# Antibody substitutions against a Bacillus CdiA-CT RNase A domain protein

The target was a bacterial CdiA-CT RNase A domain-containing protein from Bacillus.

Target sequence: MKRHVGKTDEELSQRLKKDLKITGSSTFKDRATAEKVASEVLKDPKNIKKVEKWLSDPKSRPTLALRYKGNGDVLGRSIERGSNTAEDVTNAKIVLKKGKDGEYILTGYPIK

Starting Fv, with heavy (HC) and light (LC) chains each numbered sequentially: VH: EVQLQESGPSLVKPSQTLSLTCSVTGDYDIFSQWSWIRKFPGNKLEYMGYIFGEVIALYHPSLKSRISITRDTSKNQHYLQLSSVTTEDTATYYCANRGLLYWGEGTLVTVSA VL: DIVLTQSPATLSVTPGDSVSLSCRASQSVYDDLHWYQQKSHESPRLLIKYASTLESGIPSRFSGSGSGTDFTLSINSVETEDFGMYFCQQSYMSIKTFGGGTKLEIK

Modelled complex:
């Protein structure tokens, strides 16, 4: 999550130039916002059921993507590839991964 | 590196609810995962379940109807409740991290009339 | 439900002997099999992770082998501090299981 917290618009733009495989670059405005989003995602009953099913099946994919639908409050900024303009974003994605020593948040980033 | 310590009553009567607390010092965050394990007389270990995040818990199927694992992240604590206990629940109870690398010292709970 | 069957239940040896402990899984757990030692009045101690990887700080006389359903913990030249219980544990399932244990005792 560190690459997606507290980045400037220039840092977002530089990441797009450095990693040609990604379709966008985004950042949460601060760590508190990222942590709140991650916490709320894991309290949503629909997501809880997804996580429980995912954990109970040893053959499930190694990652699980969960969406956070915001309430309109700005969570951070995003630049899409092909655009020079960052925009405020209000939704997010949190990705969990099965690790050898337990499950963890692989990444999280705000989205439109 | 974390340190874990179990606490709670050492004697519980049949049909009551066993309640234990695990206190954690060291690295602790809202996404850490914590396990409860017990060792029966005769040296048999049973993984009881774990908590992931604040509210997601998975349990051993044989315990699912009477077990609850919860946490209070503001206190760096997580809790085990086991309802309707019998003498067969007499065991040493351990808390541990998800990967079972760091264990508490264990607490013996005897279920007896 | 993955059952882990350990054998033998008890192994009596003299310090200096080399021993092997067996763990068999009821279905493949790939390499998600770990070995623990537990001495009297102590918490379990991780020895071997993922079938064959020695945990940091564990003496090199301990080693693990196997994959799938058949696993072995070996102790080369048993020392007096090695006596106690040994458990295998699978992490292939989110709800883990332990073997019934092998007691390593002095002859």
């Amino acid at each position: 999550m560190k690459r997606h917290v507290g980045k400037t618009d220039e840092e977002l733009s530089q990441r797009l130039k450095k990693d040609l495989k990604i379709t966008g670059s985004s950042t949460f405005k601060d760590r508190a916002t990222a942590e709140k989003v991650a916490s709320e995602v894991l309290k949503d009953p629909k997501n809880i059921k997804k996580v429980e099913k995912w954990l109970s099946d040893p053959k499930s994919r190694p990652t699980l993507a969960l969406r956070y639908k915001g309430n309109g409050d700005v969570l951070g900024r995003s630049i899409e590839r092909g655009s020079n303009t960052a925009e405020d974003v209000t939704n997010a994605k949190i990705v969990l991964k099965k690790g050898k020593d337990g499950e963890y948040i692989l990444t999280g980033y705000p989205i439109k | 590196e974390v340190q874990l310590q179990e606490s709670g009553p050492s004697l519980v009567k049949p049909s009551q609810t066993l309640s234990l607390t695990c206190s954690v010092t060291g690295d602790y965050d809202i996404f850490s995962q914590w396990s409860w394990i017990r060792k029966f007389p005769g040296n048999k270990l049973e993984y009881m379940g774990y908590i992931f995040g604040e509210v997601i818990a998975l349990y051993h199927p044989s315990l699912k109807s009477r077990i609850s694992i919860t946490r209070d992240t503001s206190k760096n604590q997580h809790y085990l409740q086991l309802s309707s206990v019998t003498t067969e629940d007499t065991a040493t109870y351990y808390c541990a991290n998800r990967g079972l690398l760091y264990w508490g010292e264990g607490t013996l709970v005897t279920v007896s009339a | 439900d993955i059952v882990l069957t350990q054998s033998p239940a008890t192994l009596s040896v003299t310090p200096g002997d080399s021993v092997s402990l067996s763990c068999r899984a009821s279905q493949s757990v790939y390499d998600d099999l770990h070995w623990y030692q537990q001495k009297s009045h102590e918490s379990p101690r991780l020895l071997i992770k993922y079938a064959s990887t020695l945990e940091s700080g564990i003496p090199s006389r301990f080693s693990g082998s196997g994959s799938g359903t058949d696993f072995t913990l070996s102790i080369n030249s048993v020392e007096t501090e090695d006596f106690g219980m040994y458990f295998c544990q699978q992490s292939y399932m989110s709800i883990k299981t332990f073997g019934g244990g092998t007691k390593l005792e002095i002859k």

All structures and changes in binding described here were computed, and none was confirmed by measurement.

## The second CDRs and their neighbours

Step 1 put tyrosine in place of both HC Phe52 and HC Glu54. Predicted binding was much weaker. Phe52 had packed against target Leu42, Val51, Leu96 and Glu103, while Glu54 had hydrogen-bonded to target Ser39 and formed a salt bridge with target Lys43. The variant could not be placed reliably, but a hydroxyl in a greasy site and the lost charge were both plausible costs.

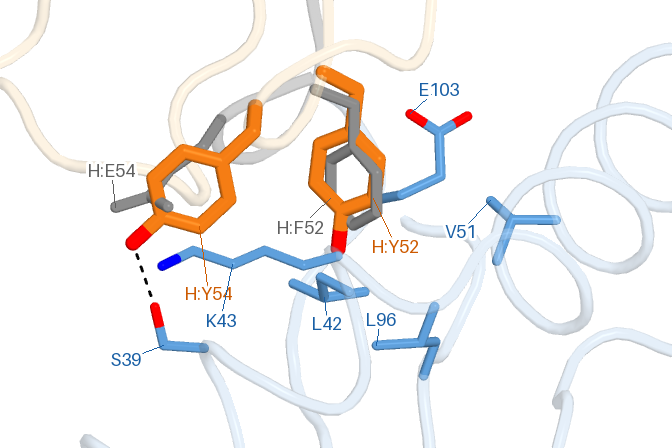
Tyrosine in place of HC Phe52 and Glu54, with old side chains gray, new ones orange, and target residues including Leu42, Lys43 and Val51 blue. Dashes in these pictures mark polar contacts in a single prediction; the description keeps to bonds found in a majority of the models.

Step 2 tried proline in place of HC Ala57 and arginine in place of LC Tyr50, which was computed to be highly unfavorable. Proline, like alanine, only grazed target Glu52. Arginine still lay against target Lys100 but lost tyrosine's hydrogen bond to its backbone, and the two positive charges probably repelled. The starting design remained the parent.

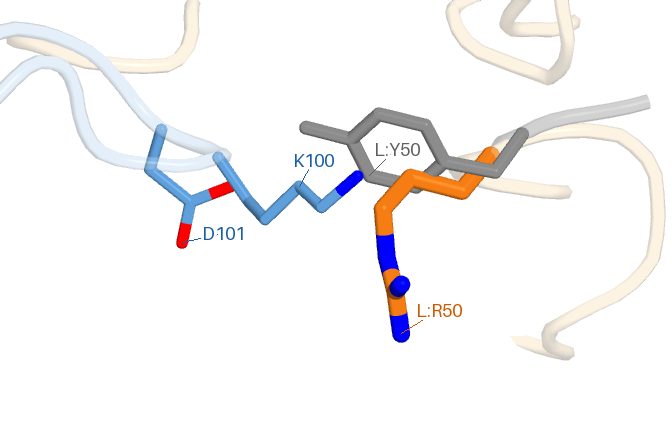
Arginine in place of LC Tyr50, beside target Lys100 and Asp101.

Step 3 introduced aspartate in place of HC Ser32 and leucine in place of LC Glu55. The pair was predicted to be beneficial and became part of the parent. Neither position touched the target consistently before or after, and HC Phe52 lost contact with target Leu42, so the contacts did not explain the gain.

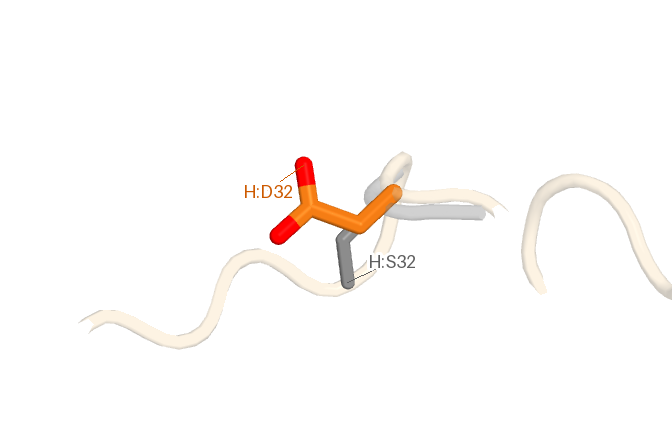
Aspartate in place of HC Ser32, with no target residue near enough to draw.

## HC CDR1 and CDR2 along the target's helices

In step 4, with histidine in place of both HC Phe31 and HC Gln33, the modelled interface deteriorated. Phe31 had covered target Ala38, Ser39, Leu42 and Ile105, of which the smaller, more polar histidine reached only Ile105. His33 rested on target Gly102 without glutamine's hydrogen bond to the target Glu103 backbone. HC Arg98 also gave up its salt bridge to Glu103 and met target Asp101. Reduced hydrophobic coverage may have contributed.

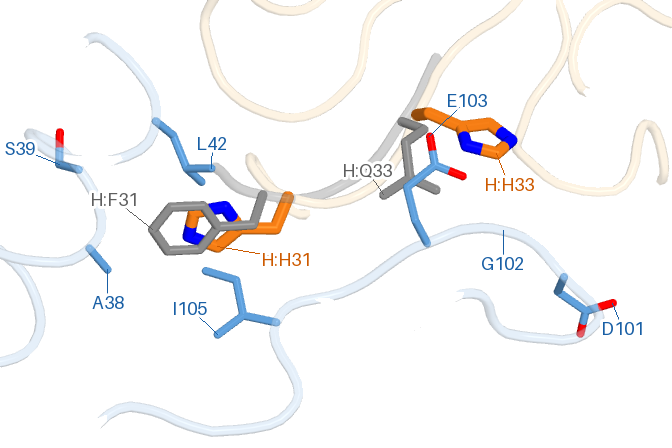
Histidine in place of HC Phe31 and Gln33, near target Leu42, Gly102, Glu103 and Ile105.

Step 5 combined isoleucine in place of HC Phe31 with asparagine in place of LC Ser94, and was predicted to be strongly deleterious. Asparagine preserved the hydrogen bond to the target Leu55 backbone. Isoleucine lost the ring's packing and merely brushed target Glu103, while HC Glu54 let go of target Ser39. Hydrophobicity alone seemed insufficient to reproduce the ring's fit.

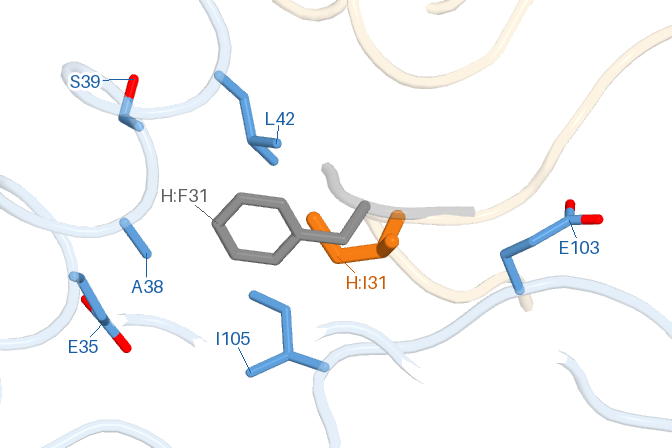
Isoleucine in place of HC Phe31, near target Ala38, Ser39, Leu42 and Ile105.

Step 6 put serine back in place of HC Asp32 and tyrosine in place of HC Leu58. Predicted binding fell sharply. Leucine had sat against target Glu52 and Leu55, where tyrosine may have been too bulky. No dependable complex emerged to show this, and the reversion could also have mattered.

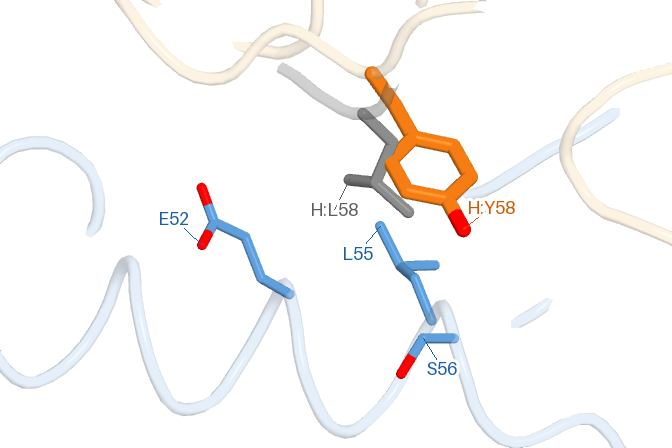
Tyrosine in place of HC Leu58, beside target Glu52, Leu55 and Ser56.

Step 7, tryptophan in place of HC Val55 with leucine in place of LC Tyr92, was computed to be very unfavorable. Valine had fitted against target Lys43 and Ile48. Tryptophan instead spread over target Ser39, Leu42 and Lys43, perhaps crowding its neighbours, since HC Phe31 and Glu54 both lost target Ser39 and HC Phe52 lost target Val51. Leucine also failed to keep tyrosine's contact with target Pro58.

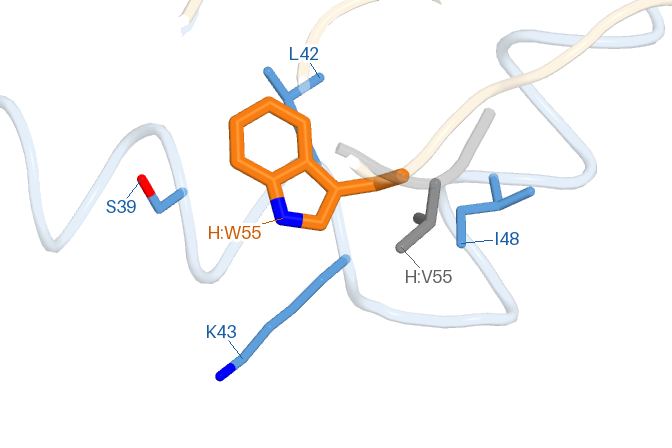
Tryptophan in place of HC Val55, among target Ser39, Leu42, Lys43 and Ile48.

Step 8 used serine in place of HC Phe31 and glycine in place of HC Ile56. The modelled interface deteriorated badly, leaving the binding orientation uncertain. Ile56 had packed against target Leu42, Ile48 and Val51, so both substitutions removed hydrophobic bulk around Leu42. Glycine may also have loosened the loop.

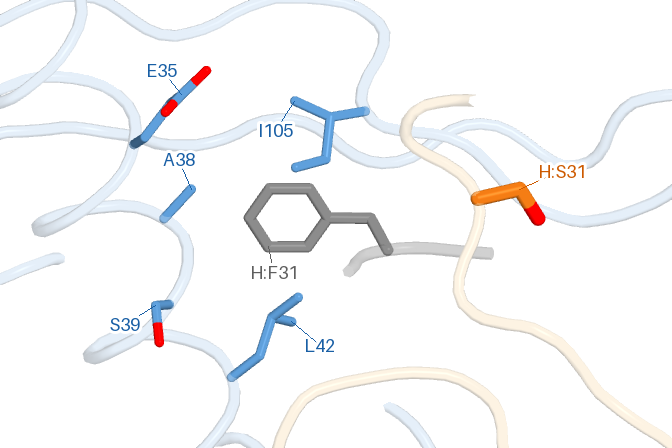
Serine in place of HC Phe31, overlaid on the parent's pose near target Ala38, Ser39, Leu42 and Ile105.

## HC CDR2 and LC CDR3

Step 9 tested serine in place of HC Tyr50 and methionine in place of LC Tyr92. The combination was predicted to be severely deleterious. HC Tyr50 had packed against and hydrogen-bonded to target Glu103, probably beyond serine's reach. Tyr92 had lain on target Pro58, a common pairing of aromatic ring and proline. Without a trustworthy model, the new contacts were unknown.

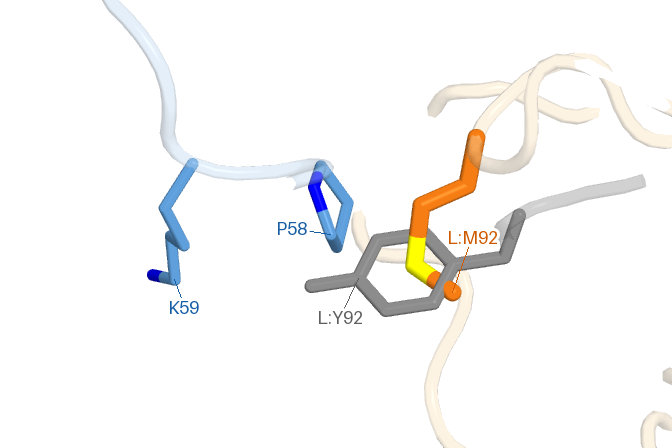
Methionine in place of LC Tyr92, beside target Pro58 and Lys59.

With glutamate in place of HC Tyr50 and serine in place of HC Leu58, step 10 gave far weaker predicted binding. Its geometry was unresolved. Glutamate would presumably have faced the like charge of target Glu103, and serine offered little to replace leucine's packing on target Glu52 and Leu55.

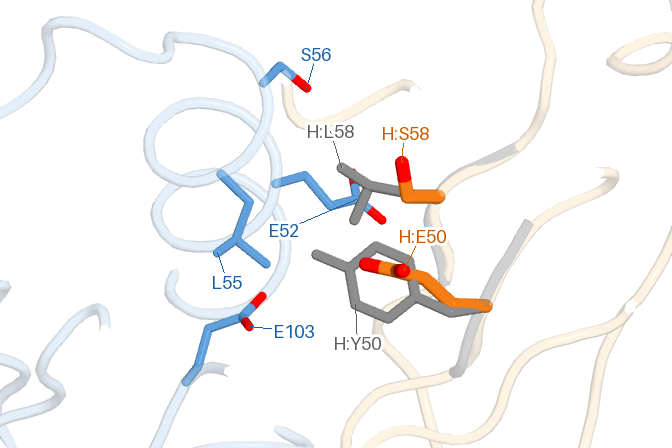
Glutamate in place of HC Tyr50 and serine in place of HC Leu58, overlaid on the parent's pose near target Glu52, Leu55 and Glu103.

Step 11 put serine in place of both HC Asp32 and LC Met93, and was computed to be strongly unfavorable. Methionine had touched target Pro58, whereas aspartate had no persistent partner. The variant found no convincing position. Lost packing was one possible cause, although this step shared its reversion with step 6.

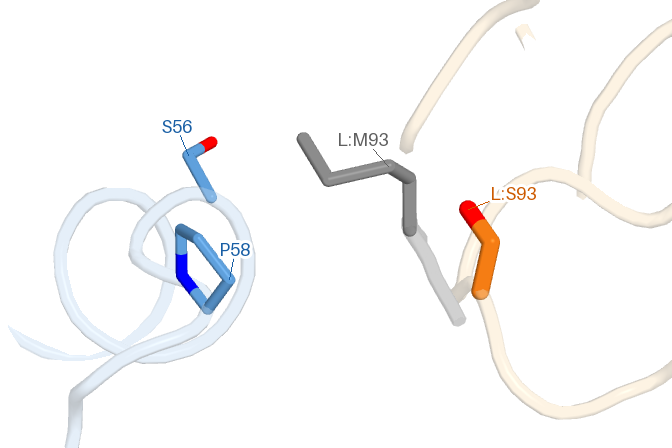
Serine in place of LC Met93, near target Ser56 and Pro58.

Step 12 brought valine in place of HC Ile56 and arginine in place of LC Ser94. Predicted binding dropped steeply, and no reliable arrangement was found. Valine shortened a side chain that had met target Leu42, Ile48 and Val51. Arginine may not have fitted where little serine had bonded to the target Leu55 backbone. The parent was still the design from step 3.

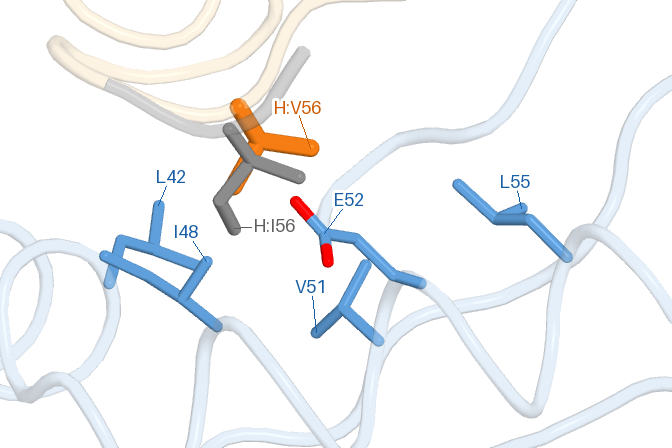
Valine in place of HC Ile56, near target Leu42, Ile48 and Val51.

## Around the target strand from Glu103 to Ile105

Step 13 tried alanine in place of HC Gln33 and asparagine in place of HC Arg98. The modelled interface improved, and both substitutions were carried forward. Alanine gave up glutamine's packing and backbone hydrogen bond at target Glu103. Asparagine exchanged arginine's salt bridge with that glutamate for a hydrogen bond and packed against target Gly102. Shorter side chains may have accommodated the strand more easily, but neither substitution was tested alone.

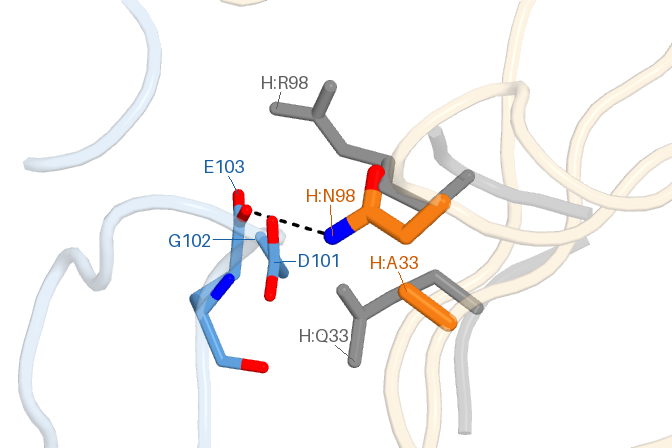
Asparagine in place of HC Arg98 and alanine in place of HC Gln33, beside target Asp101, Gly102 and Glu103.

Step 14 put lysine in place of both HC Ile30 and LC Asp32. Predicted binding was stronger, making this the new parent. Neither site made lasting target contact before or after. However, HC Asp32 now packed against target Tyr104 and Ile105 and hydrogen-bonded to the Ile105 backbone, while HC Phe31 left target Glu35, Ala38 and Ser39. This suggested an indirect effect through a shift in HC CDR1.

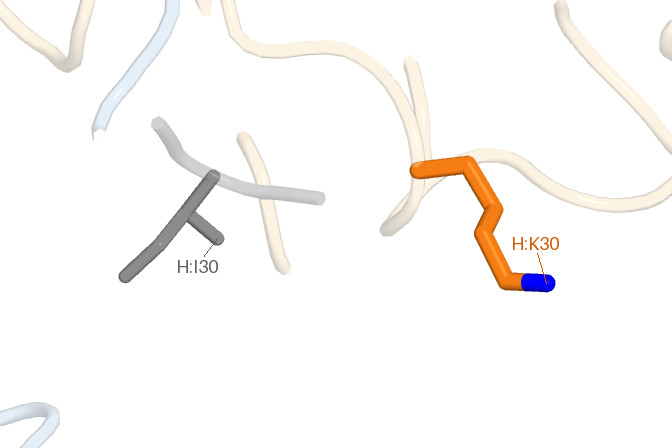
Lysine in place of HC Ile30, with the old binder overlaid on the new pose and no target residue near enough to draw.

Step 15, leucine in place of HC Phe52 with arginine in place of LC Tyr92, was predicted to be highly deleterious. Phe52 had reached target Leu42, Val51, Leu96, Glu103 and Tyr104. Leucine retained only Glu103, probably leaving the hydrophobic site underfilled. Arginine scarcely reached target Pro58, and new contacts from LC Ser94 to target Leu55 and Glu103 did not compensate.

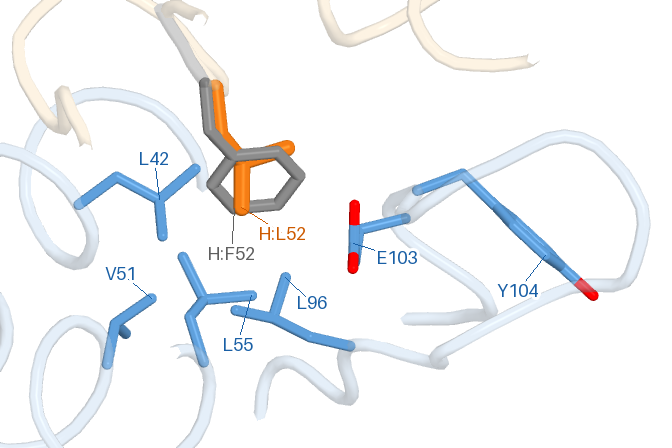
Leucine in place of HC Phe52, among target Leu42, Val51, Leu96, Glu103 and Tyr104.

Step 16 introduced threonine in place of HC Asp32 and methionine in place of HC Ile56. The modelled interface deteriorated greatly. Threonine stayed against target Tyr104 but lost Ile105, bonding to the target Glu103 backbone instead. Methionine kept isoleucine's contacts with target Ile48 and Val51. Elsewhere, HC Phe52 lost target Leu42 and LC Lys49 lost its salt bridge to target Asp101, hinting at a wider shift in fit.

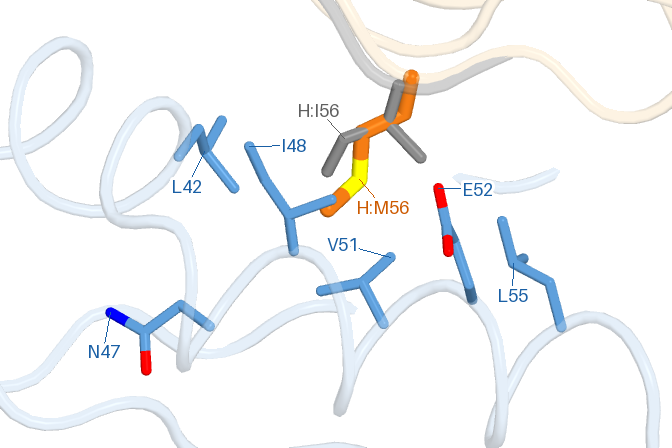
Methionine in place of HC Ile56, near target Leu42, Ile48 and Val51.

## The whole interface

The best design came from step 14, with a confidently modelled interface and far stronger predicted binding than the start. It carried HC Lys30, Asp32, Ala33 and Asn98, plus LC Lys32 and Leu55.

Final sequence: VH: EVQLQESGPSLVKPSQTLSLTCSVTGDYDKFDAWSWIRKFPGNKLEYMGYIFGEVIALYHPSLKSRISITRDTSKNQHYLQLSSVTTEDTATYYCANNGLLYWGEGTLVTVSA VL: DIVLTQSPATLSVTPGDSVSLSCRASQSVYDKLHWYQQKSHESPRLLIKYASTLLSGIPSRFSGSGSGTDFTLSINSVETEDFGMYFCQQSYMSIKTFGGGTKLEIK

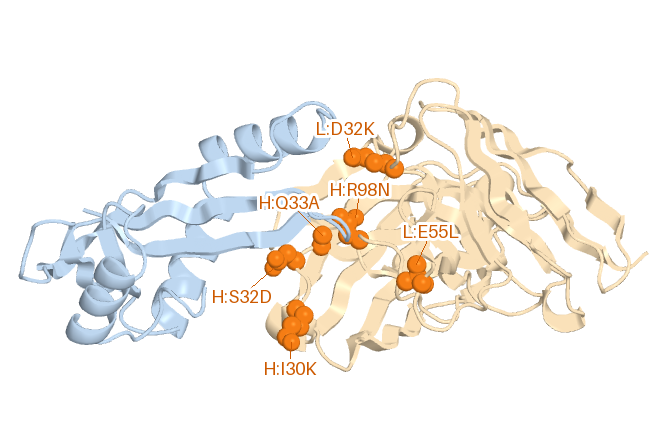
The final complex, with the target pale blue, the binder pale orange and side chains that differ from the start as orange spheres.

The predictions favored closely fitted hydrophobic side chains against target Leu42, Ile48, Val51, Leu55 and Leu96: phenylalanine at HC 52, supported by aliphatic HC Val55, Ile56 and Leu58. LC Tyr92 and Met93 covered target Pro58. Around this packing, HC Glu54 and LC Lys49 complemented the charges of target Lys43 and Asp101, while LC Tyr50 and Ser94 bonded to the target backbone at Lys100 and Leu55.

Along the target strand, the models preferred aspartate at HC 32 beside target Ile105, and aromatic HC Tyr50 with compact HC Ala33 and Asn98 around target Glu103, where a salt bridge was dispensable. They disfavored variants that shrank or enlarged the hydrophobic residues, or set like charges near target Lys100 or Glu103. Variants replacing HC Phe31 also fared poorly, although its contacts later faded. Because every step changed two residues, these preferences for single positions remained inferences.